# Editing a minibinder against a pyridoxamine 5'-phosphate oxidase domain protein

The target is a pyridoxamine 5'-phosphate oxidase N-terminal domain-containing protein from Alphaproteobacteria. Its binding site spans helices, strands and loops, mixing nonpolar patches with charged side chains.

Target sequence: MKAAFKRQIIALLDQHRIMSVATNRPDGWPQATIVGYANDGLVIYCFIARDSQKFANLMRDPRVSIAIANDVRQPLQIKGLSMAARAEWVEARGEIDHAYTLLLQRYPEYKIMPQPDPAAVPLMRFTPEIVSILDYSKGFGHSDLVSVNASDLEDVVEGRRHHWAGHPAESFNKRMAERSHM

The starting minibinder, 91 residues long: MVAEFIEAFDDVFDNPNDPAYNRRMLRIINAIRAHYERKGAKWLVKLVDSFENAFRELVRTGGTEDALWKYFALAESLWFFGLQDDEELQS

Predicted starting complex, target first:
């Protein structure tokens, strides 16, 4: 893909903490869930409980649909991603440790939970294949459709430098403000 | 079960000194732990234990900001890794 599209996709991934992931149930009904992630360039990591329905779905059919978007009142400010991706169960310890480091950088509040046991909480890697880049600032309904090739994935280490700049405790601070006005 | 957990979480967050809210949350914690014990989900049982510890600290301290933060973060973790995707607890 064009370098500008790659940078735009990575910038959008860096700006969000959670994504919607649709997996394929055995009977053909999609299961959509909201999951936290950490990306390394275009590659998306997520820890998923082994005994979850979505893990079972992914082991049968690794194809997923992923969506992220901002929640804004003005339609011309809508930006987001819609992706077709494939999931892989990552078992290599070095990659698991790397992804866990990325997760704690994105979610420093999770330091107080028990470290995920890879057997109980598999690391999933989502590799995008097709990306629709939504940017309504370029016109209502504007999207760019791009295909991901192997060379687009080679710079994964450099993509990590696009750190999420938002305050990680924003939801907690909002909830505390609501409690104070009770 | 999940809906009950969310409601109990909010009630304790807002009123950590209310004994009725605290008893309800403990009952829900024990039910969730038993569910994951039956499934053999040992790591999720550890996560429930961590959340219970944060809940008990919140009650003991009467709602310090640090205790509220730990309670909130571990509830979010329990939701994220377990409750959201657990069809048995939601039905």
């Amino acid at each position: 893909m064009k370098a500008a599209f790659k940078r735009q996709i990575i910038a959008l991934l860096d700006q969000h903490r959670i994504m919607s992931v649709a997996t394929n149930r055995p009977d053909g009904w999609p299961q959509a869930t909201i999951v936290g992630y950490a990306n390394d360039g275009l590659v998306i990591y997520c820890f998923i409980a082994r005994d979850s329905q979505k893990f079972a779905n992914l082991m049968r059919d690794p194809r997923v649909s992923i969506a992220i978007a901002n929640d804004v009142r003005q339609p011309l400010q809508i930006k987001g991603l819609s992706m077709a991706a494939r999931a892989e169960w990552v078992e290599a310890r070095g990659e698991i440790d790397h992804a866990y480091t990325l997760l704690l950088q994105r979610y420093p509040e999770y330091k107080i939970m028990p470290q995920p046991d890879p057997a109980a909480v598999p690391l999933m890697r989502f590799t995008p294949e097709i990306v629709s880049i939504l940017d309504y600032s370029k016109g209502f309904g504007h999207s760019d459709l791009v295909s991901v090739n192997a060379s687009d994935l080679e710079d994964v280490v450099e993509g990590r430098r696009h750190h999420w700049a938002g305050h990680p405790a924003e939801s907690f601070n909002k909830r505390m403000a609501e409690r104070s006005h009770m | 079960m999940v809906a009950e957990f969310i409601e109990a979480f909010d009630d304790v967050f807002d009123n950590p000194n209310d004994p009725a809210y605290n008893r309800r949350m403990l009952r829900i914690i024990n039910a969730i732990r038993a569910h994951y014990e039956r499934k053999g989900a040992k790591w999720l049982v550890k996560l429930v234990d961590s959340f219970e510890n944060a809940f008990r600290e919140l009650v003991r301290t009467g709602g310090t900001e640090d205790a509220l933060w730990k309670y909130f973060a571990l509830a979010e973790s329990l939701w994220f890794f377990g409750l959201q995707d657990d069809e048995e607890l939601q039905s």

None of these binders has been made or tested; all structures and outcomes are computed.

## Design 1: D10F/L47E

With D10F/L47E, predicted binding drops. In the parent, meaning the best design so far, binder D10 forms a salt bridge with target R175, while binder L47 grazes target M113 and P114. The variant cannot be placed reliably. Losing a charge pair could hurt, as could putting a charge beside nonpolar residues.

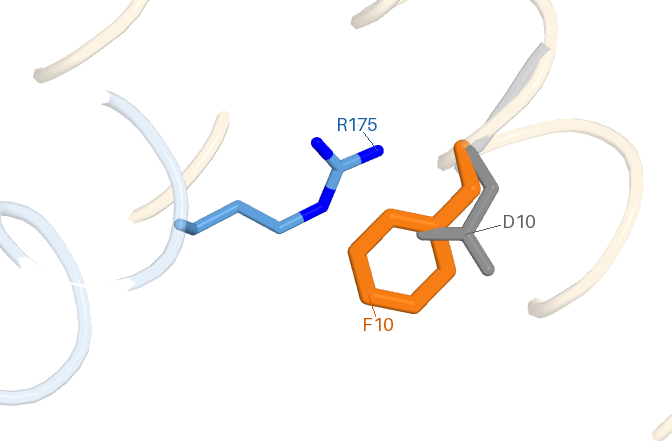
D10F laid onto the parent's pose near target R175, with the old side chain gray, the new one orange and the target blue. Only one of the repeated predictions is pictured each time, with dashes for its possible hydrogen bonds; the text goes by what most predictions agree on, which may be fewer bonds.

## Design 2: F80L

When F80L is applied, binding is expected to stay about the same. The binder's phenylalanine rests against target V35, whereas leucine meets target I34, as binder W79 now does too. This looks like an even trade of nonpolar contacts, and the parent stays.

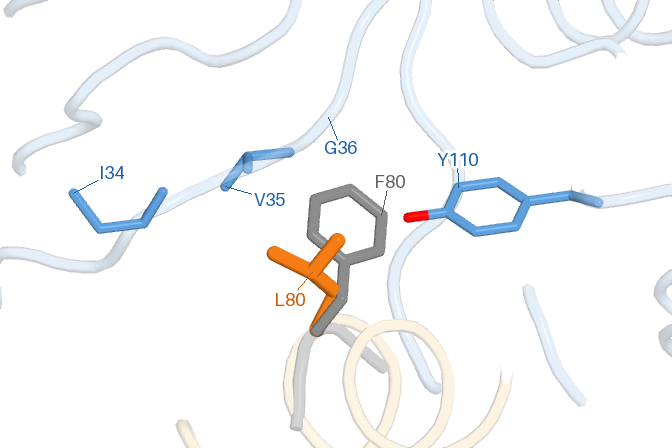
F80L beside target I34, V35, G36 and Y110.

## Design 3: K70V

Carrying K70V, the modelled complex appears less stable than the parent. Binder K70 lies against target I112, presumably using the hydrocarbon stretch of its side chain. Valine is shorter and less suited to a helix, though there is no dependable pose to confirm either explanation.

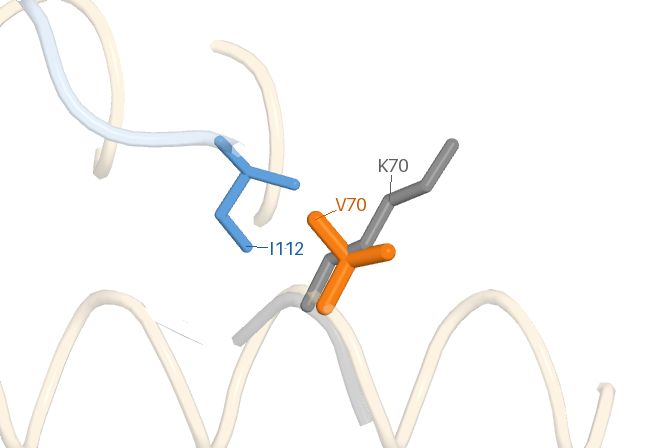
K70V beside target I112.

## Design 4: F72I/S77R

The predicted outcome for F72I/S77R is a loss against the parent. Binder F72 sits against target S171, F172 and R175, and binder S77 brushes target Y110 and M113. The variant's placement is uncertain. Removing the ring may cost packing, or arginine may crowd the space around the former serine.

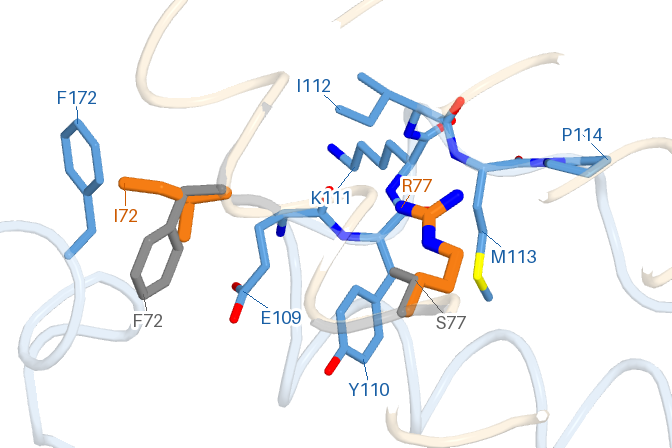
F72I/S77R laid onto the parent's pose, with target E109 through P114 and F172.

## Design 5: W43Q/F81V

W43Q/F81V probably impairs binding, according to the prediction. Binder W43 nestles against target P114, P116, A120 and V121 and hydrogen-bonds to that loop's backbone. Binder F81 meets target F47, M113 and V121. No trustworthy pose emerges without these rings, and their contributions cannot be separated here.

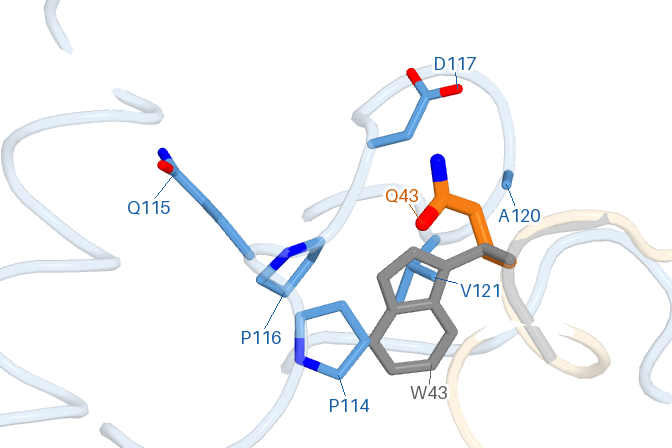
W43Q laid onto the parent's pose, with target P114 through D117, A120 and V121.

## Design 6: W69Y

With W69Y, modelled binding holds steady. Tyrosine keeps the binder's contacts with target E109 and F172 but gives up target A169. A smaller aromatic ring seems sufficient, though the edit is not kept.

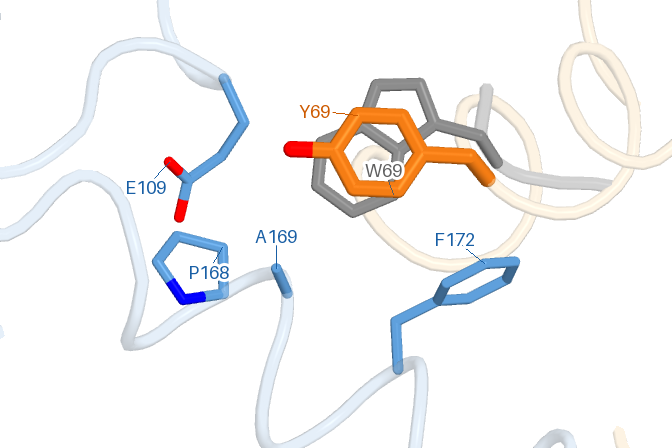
W69Y among target E109, P168, A169 and F172.

## Design 7: S77R/F80P

When S77R/F80P is applied, binding is expected to weaken. In the parent, binder S77 skims target Y110 and M113, and binder F80 touches target V35. The new contacts are uncertain. Proline could disrupt the binder's fourth helix, and arginine may be too bulky, but neither edit is tried alone.

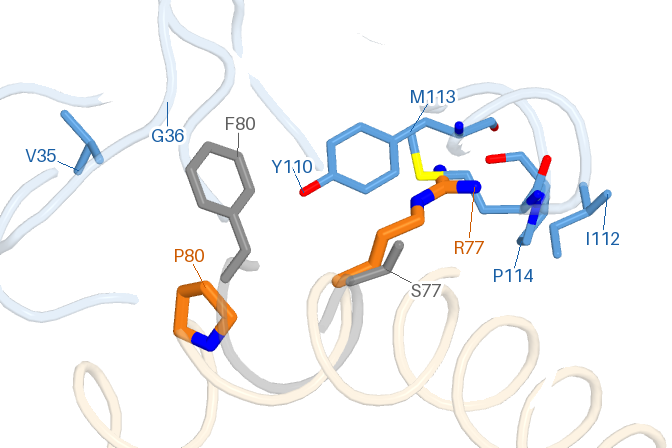
S77R/F80P laid onto the parent's pose, near target V35, G36, Y110 and I112 through P114.

## Design 8: N30D

Carrying N30D, the computed complex appears about as stable as the parent. This position on the binder's second helix makes no lasting target contact with either side chain, which plausibly explains the result. The starting design remains the parent.

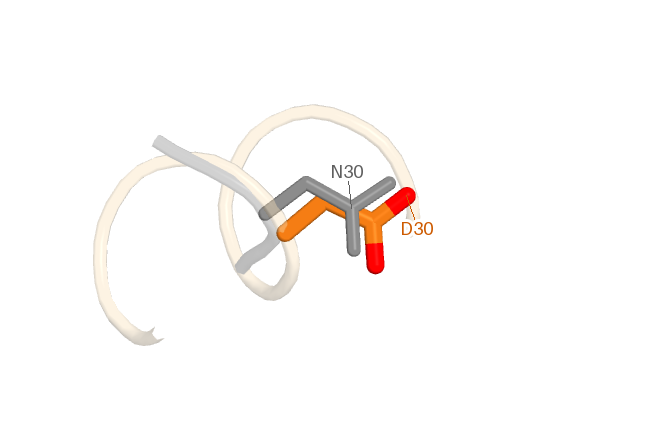
N30D, with no target residue near enough to draw.

## Design 9: D14E/L47F

For D14E/L47F, the predicted binding outcome is a loss. Binder D14 pairs with target R175 and touches target M182, while binder L47 sits at the edge of target M113 and P114. Both replacements keep their chemical class but grow, so a poorer fit is possible. No reliable pose settles the matter.

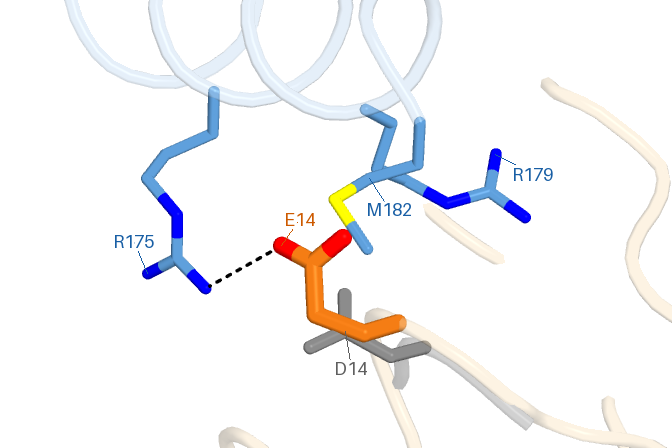
D14E near target R175, R179 and M182.

## Design 10: S77N

S77N is predicted to improve binding. Where the binder's serine only grazes the target, asparagine hydrogen-bonds to the backbone of target E109 and rests against target M113. Its extra reach may bridge a small gap. Other contacts shift too: binder A41 meets target D51, while binder W43 loses its hydrogen bond to target Q115. This design becomes the parent.

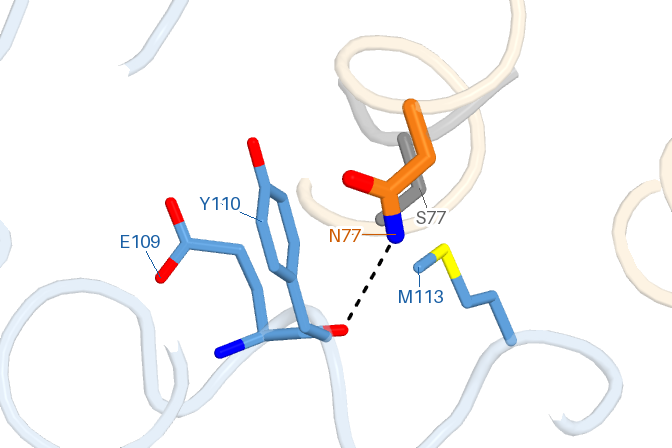
S77N beside target E109, Y110 and M113.

## Design 11: A41S

With A41S added, computed binding stays level. Alanine in this binder loop touches target D51, and serine's hydroxyl turns that contact into a hydrogen bond. The bond may only repay the cost of displacing water, and binder S50 also loses touch with target P114. The parent is unchanged.

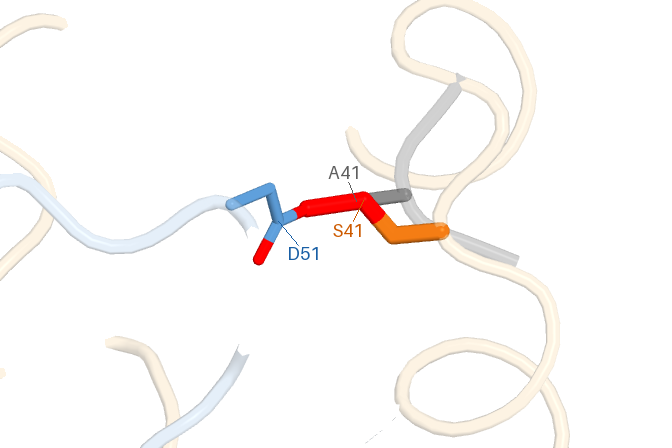
A41S beside target D51.

## Design 12: A41S/F80L

When A41S/F80L is applied, binding is expected to strengthen greatly. Binder S41 both hydrogen-bonds to and nestles against target D51, while binder L80 touches target I34, as the parent's phenylalanine does. Binder W43 regains its bond to the backbone of target Q115, and binder L47 settles against target M113, although binder N77 loses its bond to target E109.

A41S alone makes little difference on this parent, as does F80L on the starting design. The benefit therefore seems to depend on the combination, and the contacts do not fully explain its size. Both edits join S77N in the new parent.

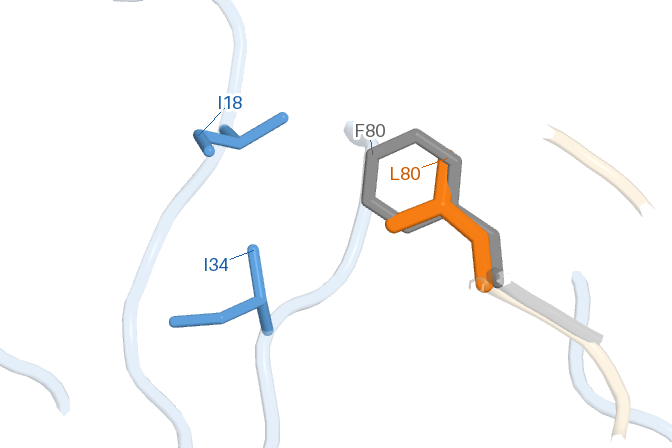
F80L near target I18 and I34.

## Design 13: L47F/F81V

Carrying L47F/F81V, the modelled complex appears far less stable than the parent. Binder F81 fits among target F47, Y110, M113 and V121, but valine merely brushes target A49. At binder position 47, phenylalanine keeps target M113 and loses target P114. Vacating the hydrophobic pocket is a plausible cause, though either edit could contribute.

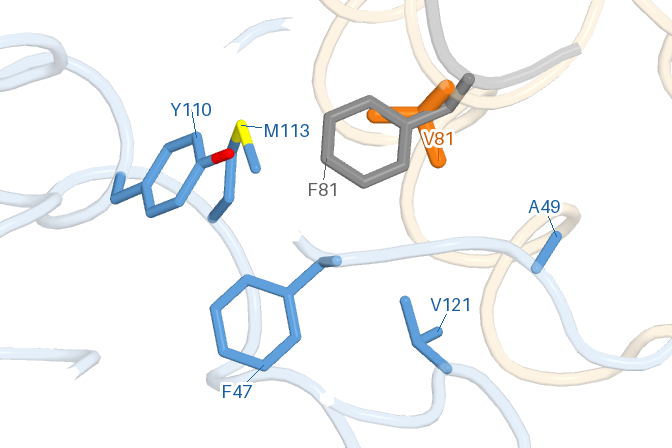
F81V among target F47, A49, Y110, M113 and V121.

## Design 14: E65V/F72L

Against the parent, the predicted outcome for E65V/F72L is a large loss. Binder E65 and F72 both lean on target F172, with the ring also reaching target S171 and R175. Neither replacement holds a steady contact, and binder F13 and D14 lose some packing nearby. The shorter side chains seem unable to reach this target helix.

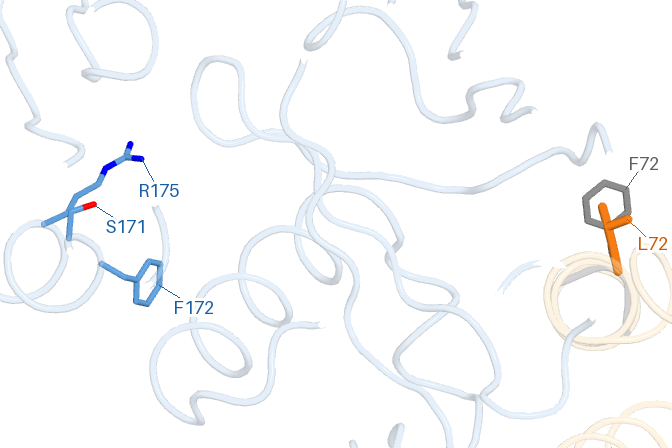
F72L beside target S171, F172 and R175.

## Design 15: N77M/F81V

N77M/F81V is predicted to impair binding severely. Binder N77 and F81 both touch target M113 in the parent, and the variant has no convincing placement. Every design containing F81V fares worse, which suggests that the ring matters, but another edit always accompanies it.

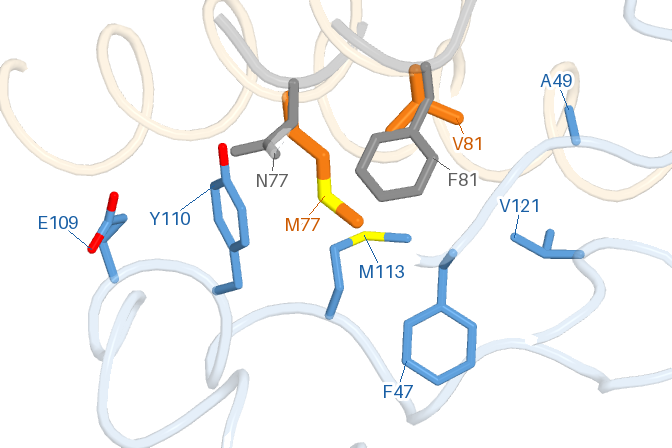
N77M/F81V with target F47, A49, E109, Y110, M113 and V121.

## Design 16: E76D

With E76D, modelled binding drops. Binder E76 forms a salt bridge with target R17, despite lying near the like charge of target E109. Aspartate is one carbon shorter and makes no persistent contact, so charge without reach appears insufficient. The parent stays.

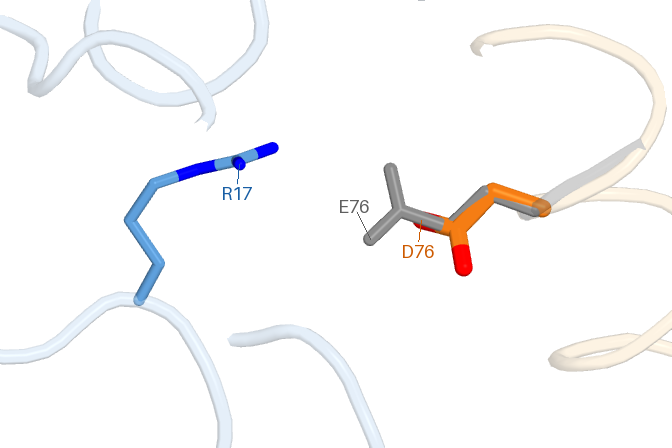
E76D near target R17.

## What this target wants

The best design overall is design 12, which carries A41S/S77N/F80L. It has a confidently modelled interface and is predicted to bind far better than the start.

Final sequence: MVAEFIEAFDDVFDNPNDPAYNRRMLRIINAIRAHYERKGSKWLVKLVDSFENAFRELVRTGGTEDALWKYFALAENLWLFGLQDDEELQS

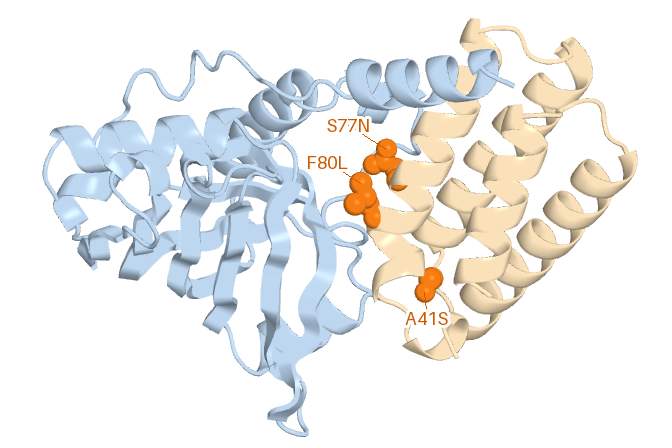
The final complex, with the target pale blue, the binder pale orange and the side chains that differ from the start as orange spheres.

The predictions favor an interface built along the binder's fourth helix, with aromatic F72 against the target helix bearing F172, and binder F81 in the pocket around target M113. Binder W43 adds a ring against the neighboring target loop. The evidence for each of these rings comes from paired edits. At binder position 69, tryptophan and tyrosine do about equally well.

The favored additions are modest in size: asparagine at binder position 77, combined with serine at 41 facing target D51 and leucine at 80 facing target I34. Acidic side chains complete the modelled fit, with binder E76 reaching target R17 and binder D10 and D14 pairing with target R175. Binder D85 and E87 meet target K54 and R25, respectively, though no edit probes them.

The predictions disfavor shortening binder E76 or replacing binder K70 with valine. With less certainty about the individual edits, they also argue against removing the binder's rings at 43, 72 and 81, or placing arginine or methionine at 77, glutamate or phenylalanine at 47, or proline at 80.